Shaping a nanobody against a YcfA family protein

The surface this nanobody covers, on a YcfA family protein from Cyanophyceae, is made of several strands, an adjoining helix and the loops at their edges. It mixes hydrophobic side chains with charged ones. All structures and binding outcomes here are computed, not measured.

The target's sequence: MIPITSVFYSVVLVQNLVHQPFSTEVSQSILYIFNIVKKDKLIELLKNSPNNVKFSDIRKLLELEGFALDRITGSHHIFKKDETILVIPVHNNRVKSVYIKRVLELIEGEQS

The starting nanobody, our initial running best: EVQLVESGGGLVQAGGSLRLSCVASGITVRTSILAWYRQPPGNERDWVATIEGTFIDYADSVKGRFTVSRDNAKNTLYLQMNSLEPEDTATYYCWDIRNNIWGQGTLVTVSS

Backbone model:
């Protein structure tokens, strides 16, 4: 007798996707689109005005990209996403433009 | 088992030069995010410089006087210190940011 667990599991997964609560799937799609718009606006803002950037703005972009603040050592705020780390020095709640440019380069490379 | 061993410290007169070495094992210096920090006597550690790939950043107090470099064949990070001032007196540490590993430090004393 041939085990059909793989086929049955695939059918069950498709049925679960179709029968998932409508509000959950729609909410995730809306959040996805909303986050894309927020991210694109932040990227445009930072590209046009990379000097004297608030840490909160670059943190928002990093969080939208899936980075989490891992630790702080002195002024160095260390963000992680999987095996990637980013080191962001913060002074008086501000980040130097060279680090803003490095973040933007990383994000552009990951989207390719 | 990441290990960092600093050397090259010593006594030097103001205006003089020293080159510090940080020999690494358990990581590859070429691809690591590494930093130099220093701890003046009785004070907290101060950031000196950070290197990641071709990116190098320096503290304002050492720009133009200190240079970070690598010898990938020897798996060694260097700090060339020129135009030394008494305020540069400190124990100098090498730091592997990803693994949060510090060396034991090497003492630099700059006399007037």
């Amino acid at each position: 007798m041939i085990p059909i667990t793989s086929v049955f599991y695939s059918v069950v997964l498709v049925q679960n996707l179709v029968h998932q609560p409508f509000s959950t799937e729609v909410s995730q799609s809306i959040l996805y689109i909303f986050n894309i718009v927020k991210k694109d606006k932040l990227i445009e803002l930072l590209k046009n005005s990379p000097n004297n950037v608030k840490f909160s703005d670059i943190r928002k972009l990093l969080e939208l990209e899936g980075f989490a603040l891992d630790r702080i050592t002195g002024s160095h705020h260390i963000f992680k996403k999987d095996e990637t780390i980013l080191v962001i020095p913060v002074h008086n709640n501000r980040v130097k433009s060279v680090y803003i440019k490095r973040v933007l380069e990383l994000i552009e490379g990951e989207q390719s | 088992e990441v290990q960092l061993v600093e050397s090259g410290g010593g006594l030097v007169q103001a205006g003089g030069s020293l080159r510090l070495s940080c020999v690494a094992s358990g990581i590859t210096v070429r691809t690591s995010i590494l930093a130099w920090y220093r701890q003046p006597p009785g004070n907290e550690r101060d950031w000196v410089a950070t290197i990641e790939g071709t990116f190098i950043d320096y503290a304002d107090s050492v720009k133009g006087r200190f240079t970070v470099s690598r010898d990938n064949a020897k798996n060694t990070l260097y700090l060339q210190m020129n135009s030394l001032e008494p305020e540069d007196t400190a124990t100098y540490y090498c730091w592997d940011i990803r693994n949060n590993i510090w060396g034991q430090g090497t003492l630099v004393t700059v006399s007037s």

Residues are numbered sequentially along each chain, not by an antibody scheme.

1. Would F55V+I97R+R98Y be predicted to bind less well than the running best? Yes, far less well. In the starting binder, Phe55 of CDR2 rests on the target helix at Val98, Tyr99 and Arg102. In CDR3, Ile97 lies against target Ile78 and Val87, and Arg98 hydrogen-bonds to the backbone of target Glu83. The variant has no reliable pose. A charge among hydrophobic strand residues may be costly, but the three replacements cannot be separated.

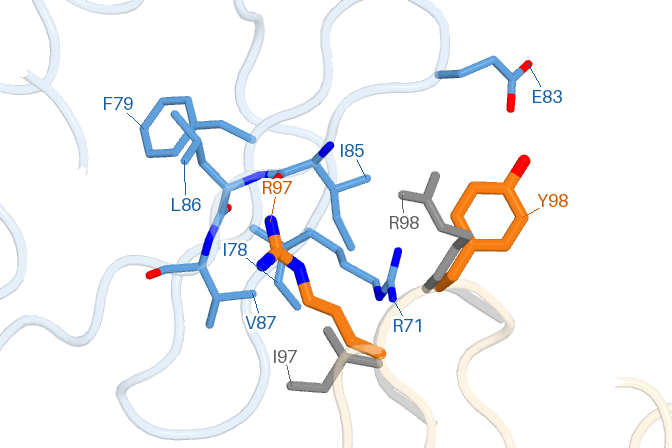
I97R+R98Y laid onto the earlier pose near target Ile78, Glu83, Ile85 and Val87, with old side chains gray, new ones orange and target residues blue. The close-ups each come from a single predicted structure, whose polar contacts are dashed; only those that persist from model to model count as bonds in the text.

2. Is E52N expected to be deleterious to binding? Yes, deleterious. Glu52 in the binder's CDR2 forms a salt bridge with target Arg102. The variant cannot be placed with confidence, but asparagine is shorter and uncharged, so it probably gives up that bridge with nothing to compensate.

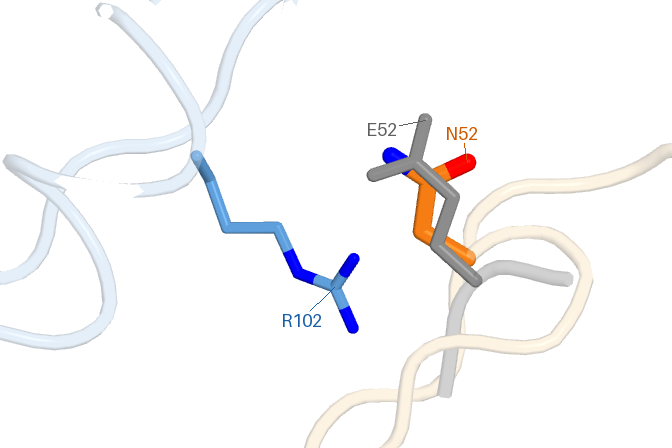
E52N beside target Arg102.

3. Is E52D+F55M+R98K modelled as a poorer binder than the running best? Yes, a poorer one. Each replacement keeps its chemical class, yet together they alter the binder's bridge to target Arg102, its packing on the helix and its contact with target Glu83. With no dependable pose, we cannot say which is responsible.

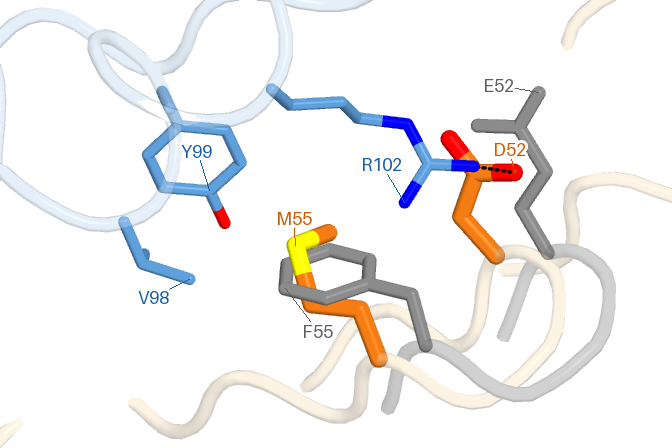
E52D+F55M with target Val98, Tyr99 and Arg102.

4. A quick check on T28D+T54D+N100D: predicted gain, loss or wash? A wash, so the starting design stays. Binder positions 28 in CDR1 and 54 in CDR2 make no lasting target contact before or after. In CDR3, Asp100 keeps the contact of Asn100 with target Arg71 and adds a salt bridge, which perhaps only repays the cost of taking the charges out of water.

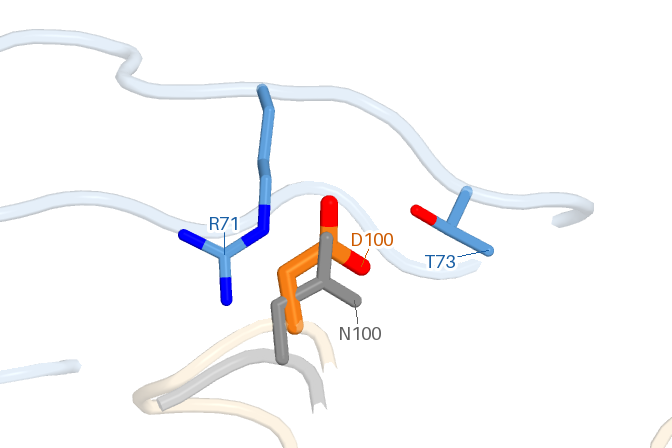
N100D with target Arg71 and Thr73.

5. Does F55Y improve predicted binding, or is it a liability? It is a serious liability. Tyrosine adds only a hydroxyl to the ring that sits on target Val98, Tyr99 and Arg102, yet no clear binding mode remains. The site may lack room for that group, or a partner for it.

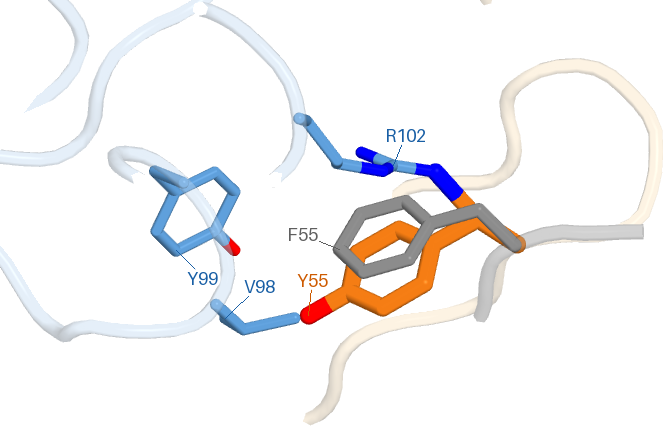
F55Y with target Val98, Tyr99 and Arg102.

6. How does F55T affect the computed favorability of binding? It goes down sharply, and the pose becomes uncertain. Threonine is short, branched and partly polar, so it probably cannot cover the patch of target helix that binder Phe55 reaches.

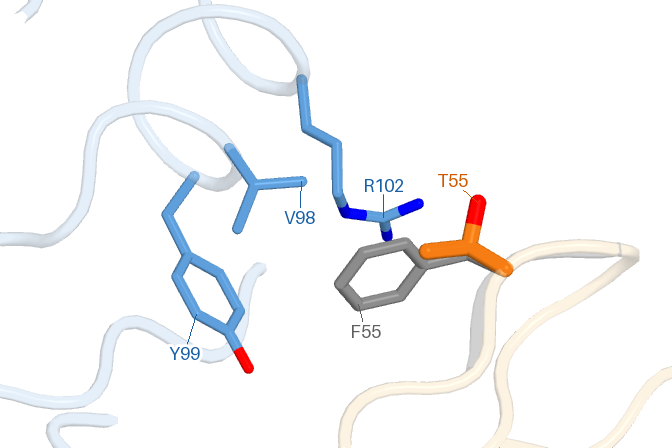
F55T laid onto the earlier pose, by target Val98, Tyr99 and Arg102.

7. Would I56T+N99K be expected to bind less well than the running best? Yes, less well. Neither Ile56 in the binder's CDR2 nor Asn99 in its CDR3 touches the target consistently, and the variant has no trustworthy pose. The contacts do not explain this loss.

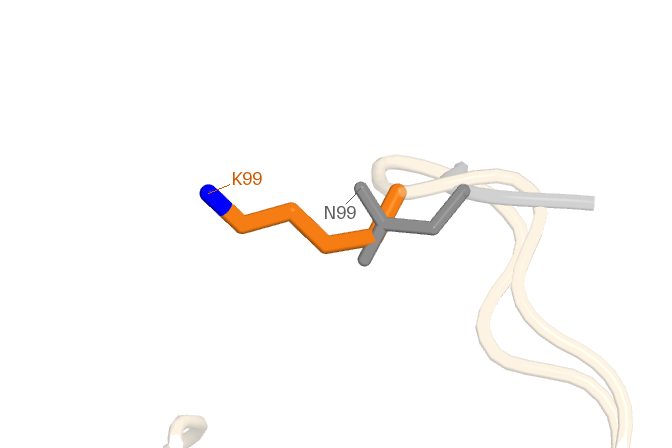
N99K, with no target residue close enough to draw.

8. Is E52H+D57Y+R98Y deleterious to predicted binding? Yes, severely. Asp57 in the binder's CDR2 forms a salt bridge with target Lys96 and a hydrogen bond to target Tyr99, while binder Glu52 and Arg98 engage target Arg102 and Glu83. The variant's placement is unresolved. Trading three charged side chains for rings plausibly dismantles these polar links.

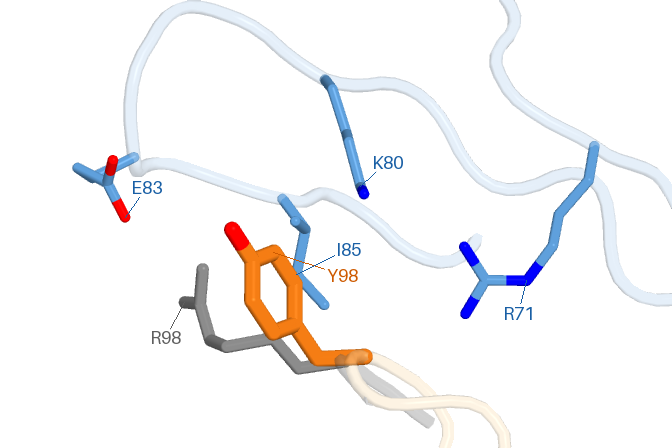
R98Y laid onto the earlier pose, near target Arg71, Lys80, Glu83 and Ile85.

9. Is I33W+E52N predicted to be a poorer binder than the running best? No, an equivalent one, and it is not kept. In CDR1, Ile33 touches target Ile85 and Val87. Trp33 retains both, hydrogen-bonds to the Ile85 backbone and reaches target Arg102, to which binder Asn52 offers hydrogen bonds in place of the salt bridge. Since E52N alone loses ground, tryptophan appears to make up the difference.

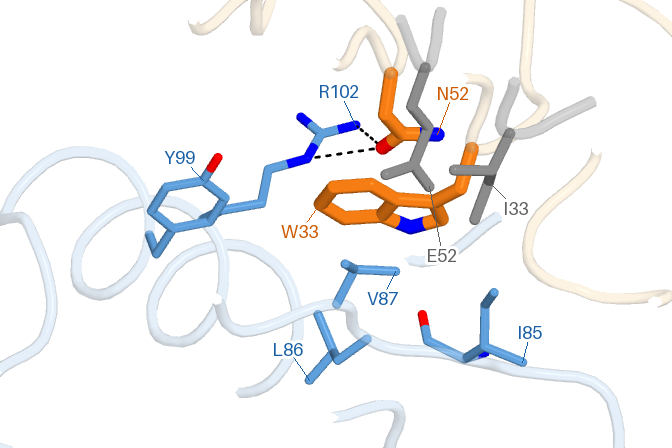
I33W+E52N with target Ile85, Val87 and Arg102.

10. What is the prediction for E52R+F55W: gain, loss or wash? A large loss, with no convincing pose. Binder position 52 now brings a positive charge where an acid paired with target Arg102, and position 55 brings a bigger ring to the helix. Repulsion, crowding or both could be at work.

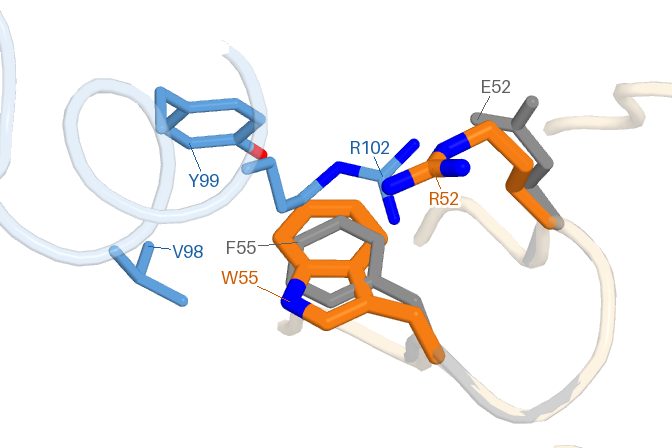
E52R+F55W laid onto the earlier pose, by target Val98, Tyr99 and Arg102.

11. Does I33W+E52N+R98K improve modelled binding, or is it a liability? It improves binding, and becomes the running best. Binder Trp33 lies along target Ile85, Leu86 and Val87, and binder Asn52 hydrogen-bonds to target Arg102. Like the arginine before it, binder Lys98 touches target Ile85 and bonds to the Glu83 backbone, but it also forms a salt bridge with Glu83. Only R98K separates this variant from step 9, so lysine earns the gain in this setting, probably through that bridge.

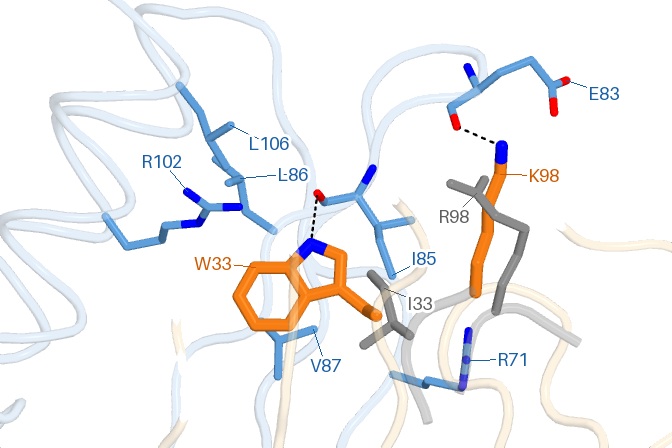
I33W+R98K with target Glu83, Ile85, Leu86, Val87 and Arg102.

12. What does W33L+T50N+F55T do to the predicted favorability of binding? It drives it far down, leaving no reliable pose. Leucine cannot make the hydrogen bond from binder Trp33 to the target's Ile85 backbone, and Thr50 in CDR2 is the partner of target His76. F55T is damaging alone in step 6, so the share of the other two is unknown.

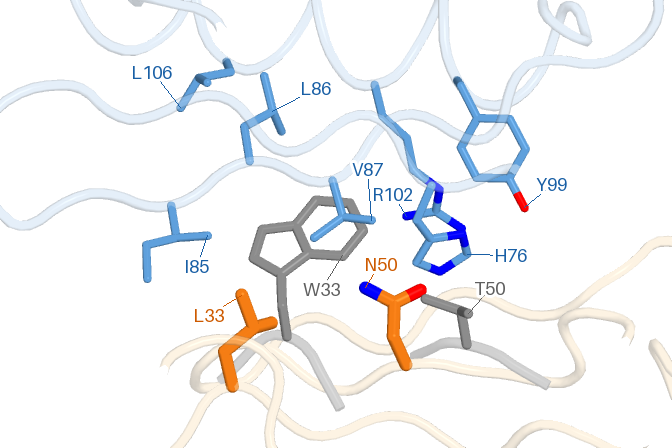
W33L+T50N with target His76, Ile85, Val87 and Tyr99.

13. Would I97Y be predicted to bind less well than the running best? Yes, much less well. Binder Ile97 nestles among target Ile78, Ile85 and Val87, with a backbone hydrogen bond to target Arg71. The variant cannot be positioned confidently, but a long ring with a polar tip probably fits poorly there.

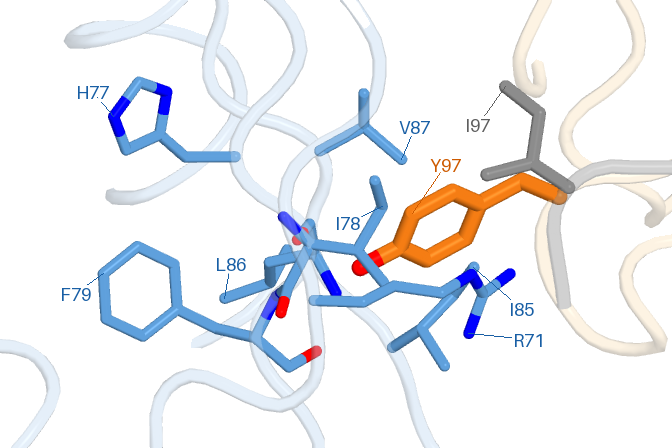
I97Y laid onto the earlier pose, among target Arg71, Ile78, Ile85 and Val87.

14. Is Y58W+N99Y expected to be deleterious to binding? No, it is advantageous, and both replacements carry forward. Binder position 58 in CDR2 only grazes target Lys96 with either ring. The binder's new Tyr99 brushes target Arg71 and Glu83, where asparagine made no steady contact. Such faint contacts do not explain the gain, and neither replacement can claim it alone.

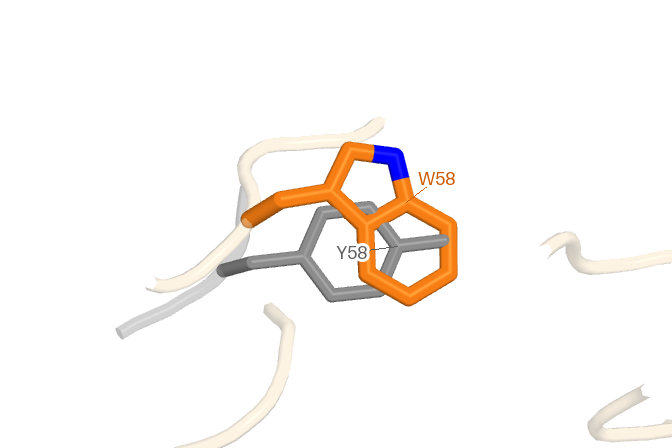
Y58W, with no target residue near enough to draw.

15. Is G53P+D57E modelled as a poorer binder than the running best? Yes, far poorer, with an uncertain pose. Gly53 in CDR2 scarcely meets target Arg102, whereas binder Asp57 engages target Lys96, Val98 and Tyr99. Proline may distort the loop, or the longer glutamate may overshoot its partners.

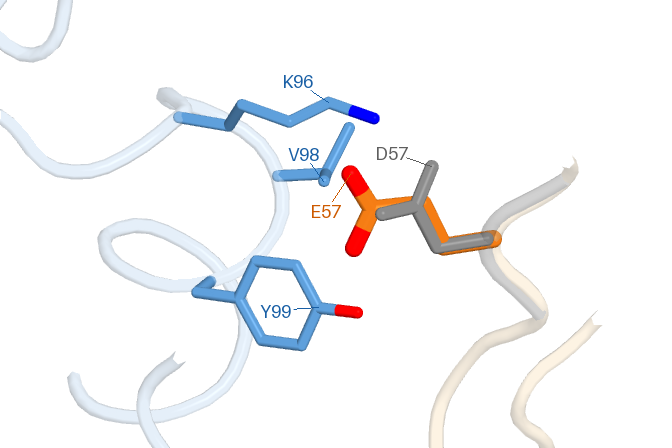
D57E laid onto the earlier pose, by target Lys96, Val98 and Tyr99.

16. A quick check on F55S+D57N+I97F: computed gain, loss or wash? A heavy loss. The binder puts a small polar side chain at the helix patch, removes the charge that pairs with target Lys96, and brings a ring to target Ile78, Ile85 and Val87. Any of these could hurt, and no firm pose distinguishes them.

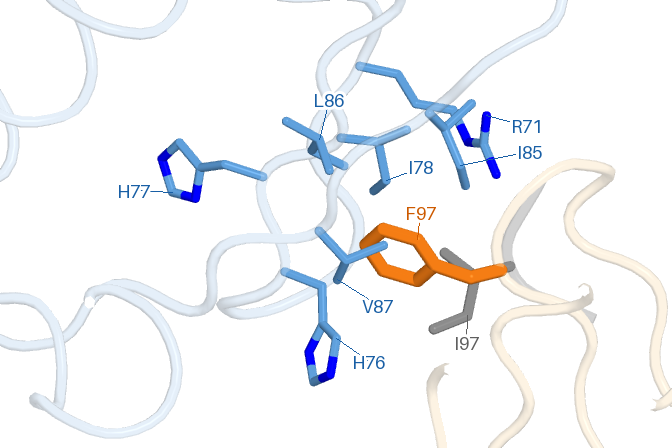
I97F laid onto the earlier pose, among target Arg71, Ile78, Ile85 and Val87.

17. Does F55M improve predicted binding, or is it a liability? It improves it greatly, giving a new running best. Binder Met55 covers target Val98, Tyr99 and Arg102 just as phenylalanine does, and binder Trp33 and Thr50 now also press against target Tyr99. A flexible, unbranched hydrophobe may let its neighbors settle closer. The same replacement belongs to the losing variant of step 3, so its companions or the background evidently matter.

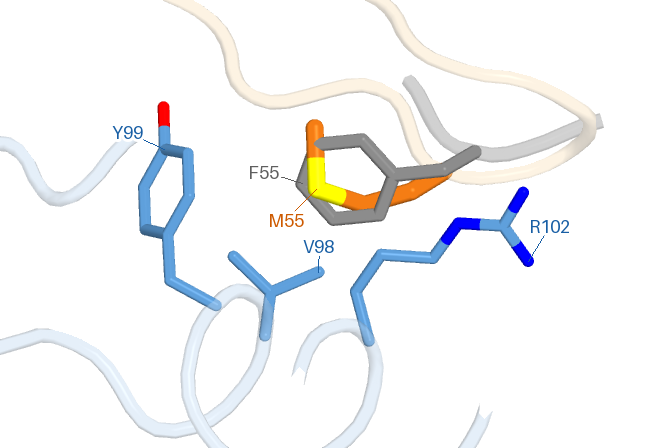
F55M with target Val98, Tyr99 and Arg102.

18. How is the computed favorability of binding affected by I56Y? It is essentially unaffected, and the replacement is not kept. Binder position 56 only skims target Val98 as either isoleucine or tyrosine, so the ring seems to find little to grip.

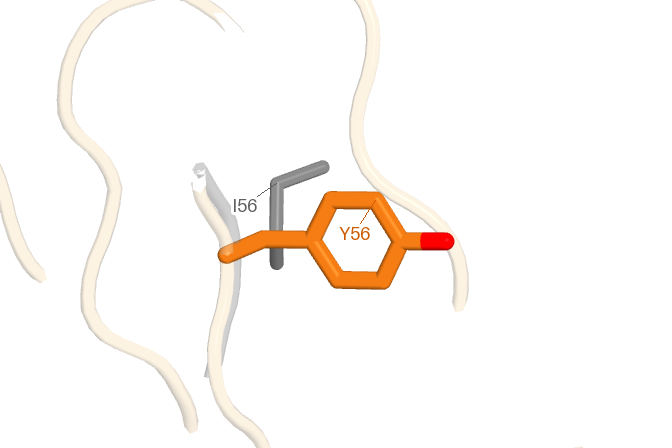
I56Y, with no target residue within drawing distance.

The best design overall comes from step 17. It carries I33W+E52N+F55M+Y58W+R98K+N99Y, has a confidently modelled interface, and is predicted to bind far better than the start.

Its sequence: EVQLVESGGGLVQAGGSLRLSCVASGITVRTSWLAWYRQPPGNERDWVATINGTMIDWADSVKGRFTVSRDNAKNTLYLQMNSLEPEDTATYYCWDIKYNIWGQGTLVTVSS

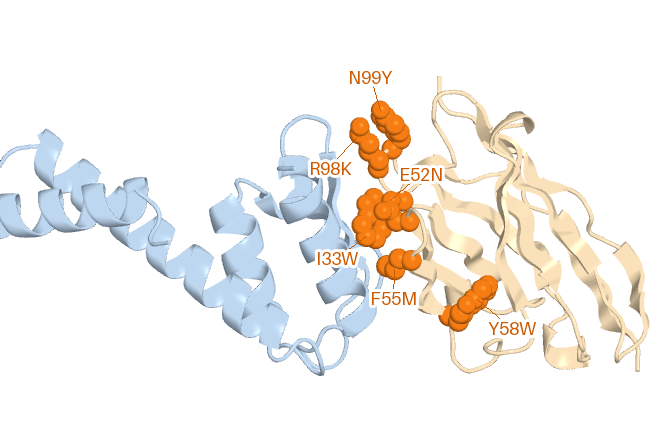
The final complex, with the target pale blue, the binder pale orange and side chains that differ from the start as orange spheres.

So what does this target want from a binder? On its strands, the predictions favor hydrophobic cover: isoleucine at binder position 97, and at 33 a tryptophan that also hydrogen-bonds to the target backbone. Binder Trp47, Thr50 and Trp95 complete that side around target His76. On the helix, they favor methionine at binder position 55, with phenylalanine second.

Around these patches, the predictions favor well-placed polar partners: binder Asp57 for target Lys96 and Tyr99, binder Lys98 for target Glu83, and binder Asn52 for target Arg102, provided Trp33 accompanies it. Binder Trp58 and Tyr99 are favored as a pair, for unclear reasons.

The predictions argue against tyrosine or threonine at binder position 55 and tyrosine at 97. Less directly, since the evidence comes from combined replacements, they disfavor valine, serine or tryptophan at 55, arginine or phenylalanine at 97, arginine at 52, and replacing Asp57.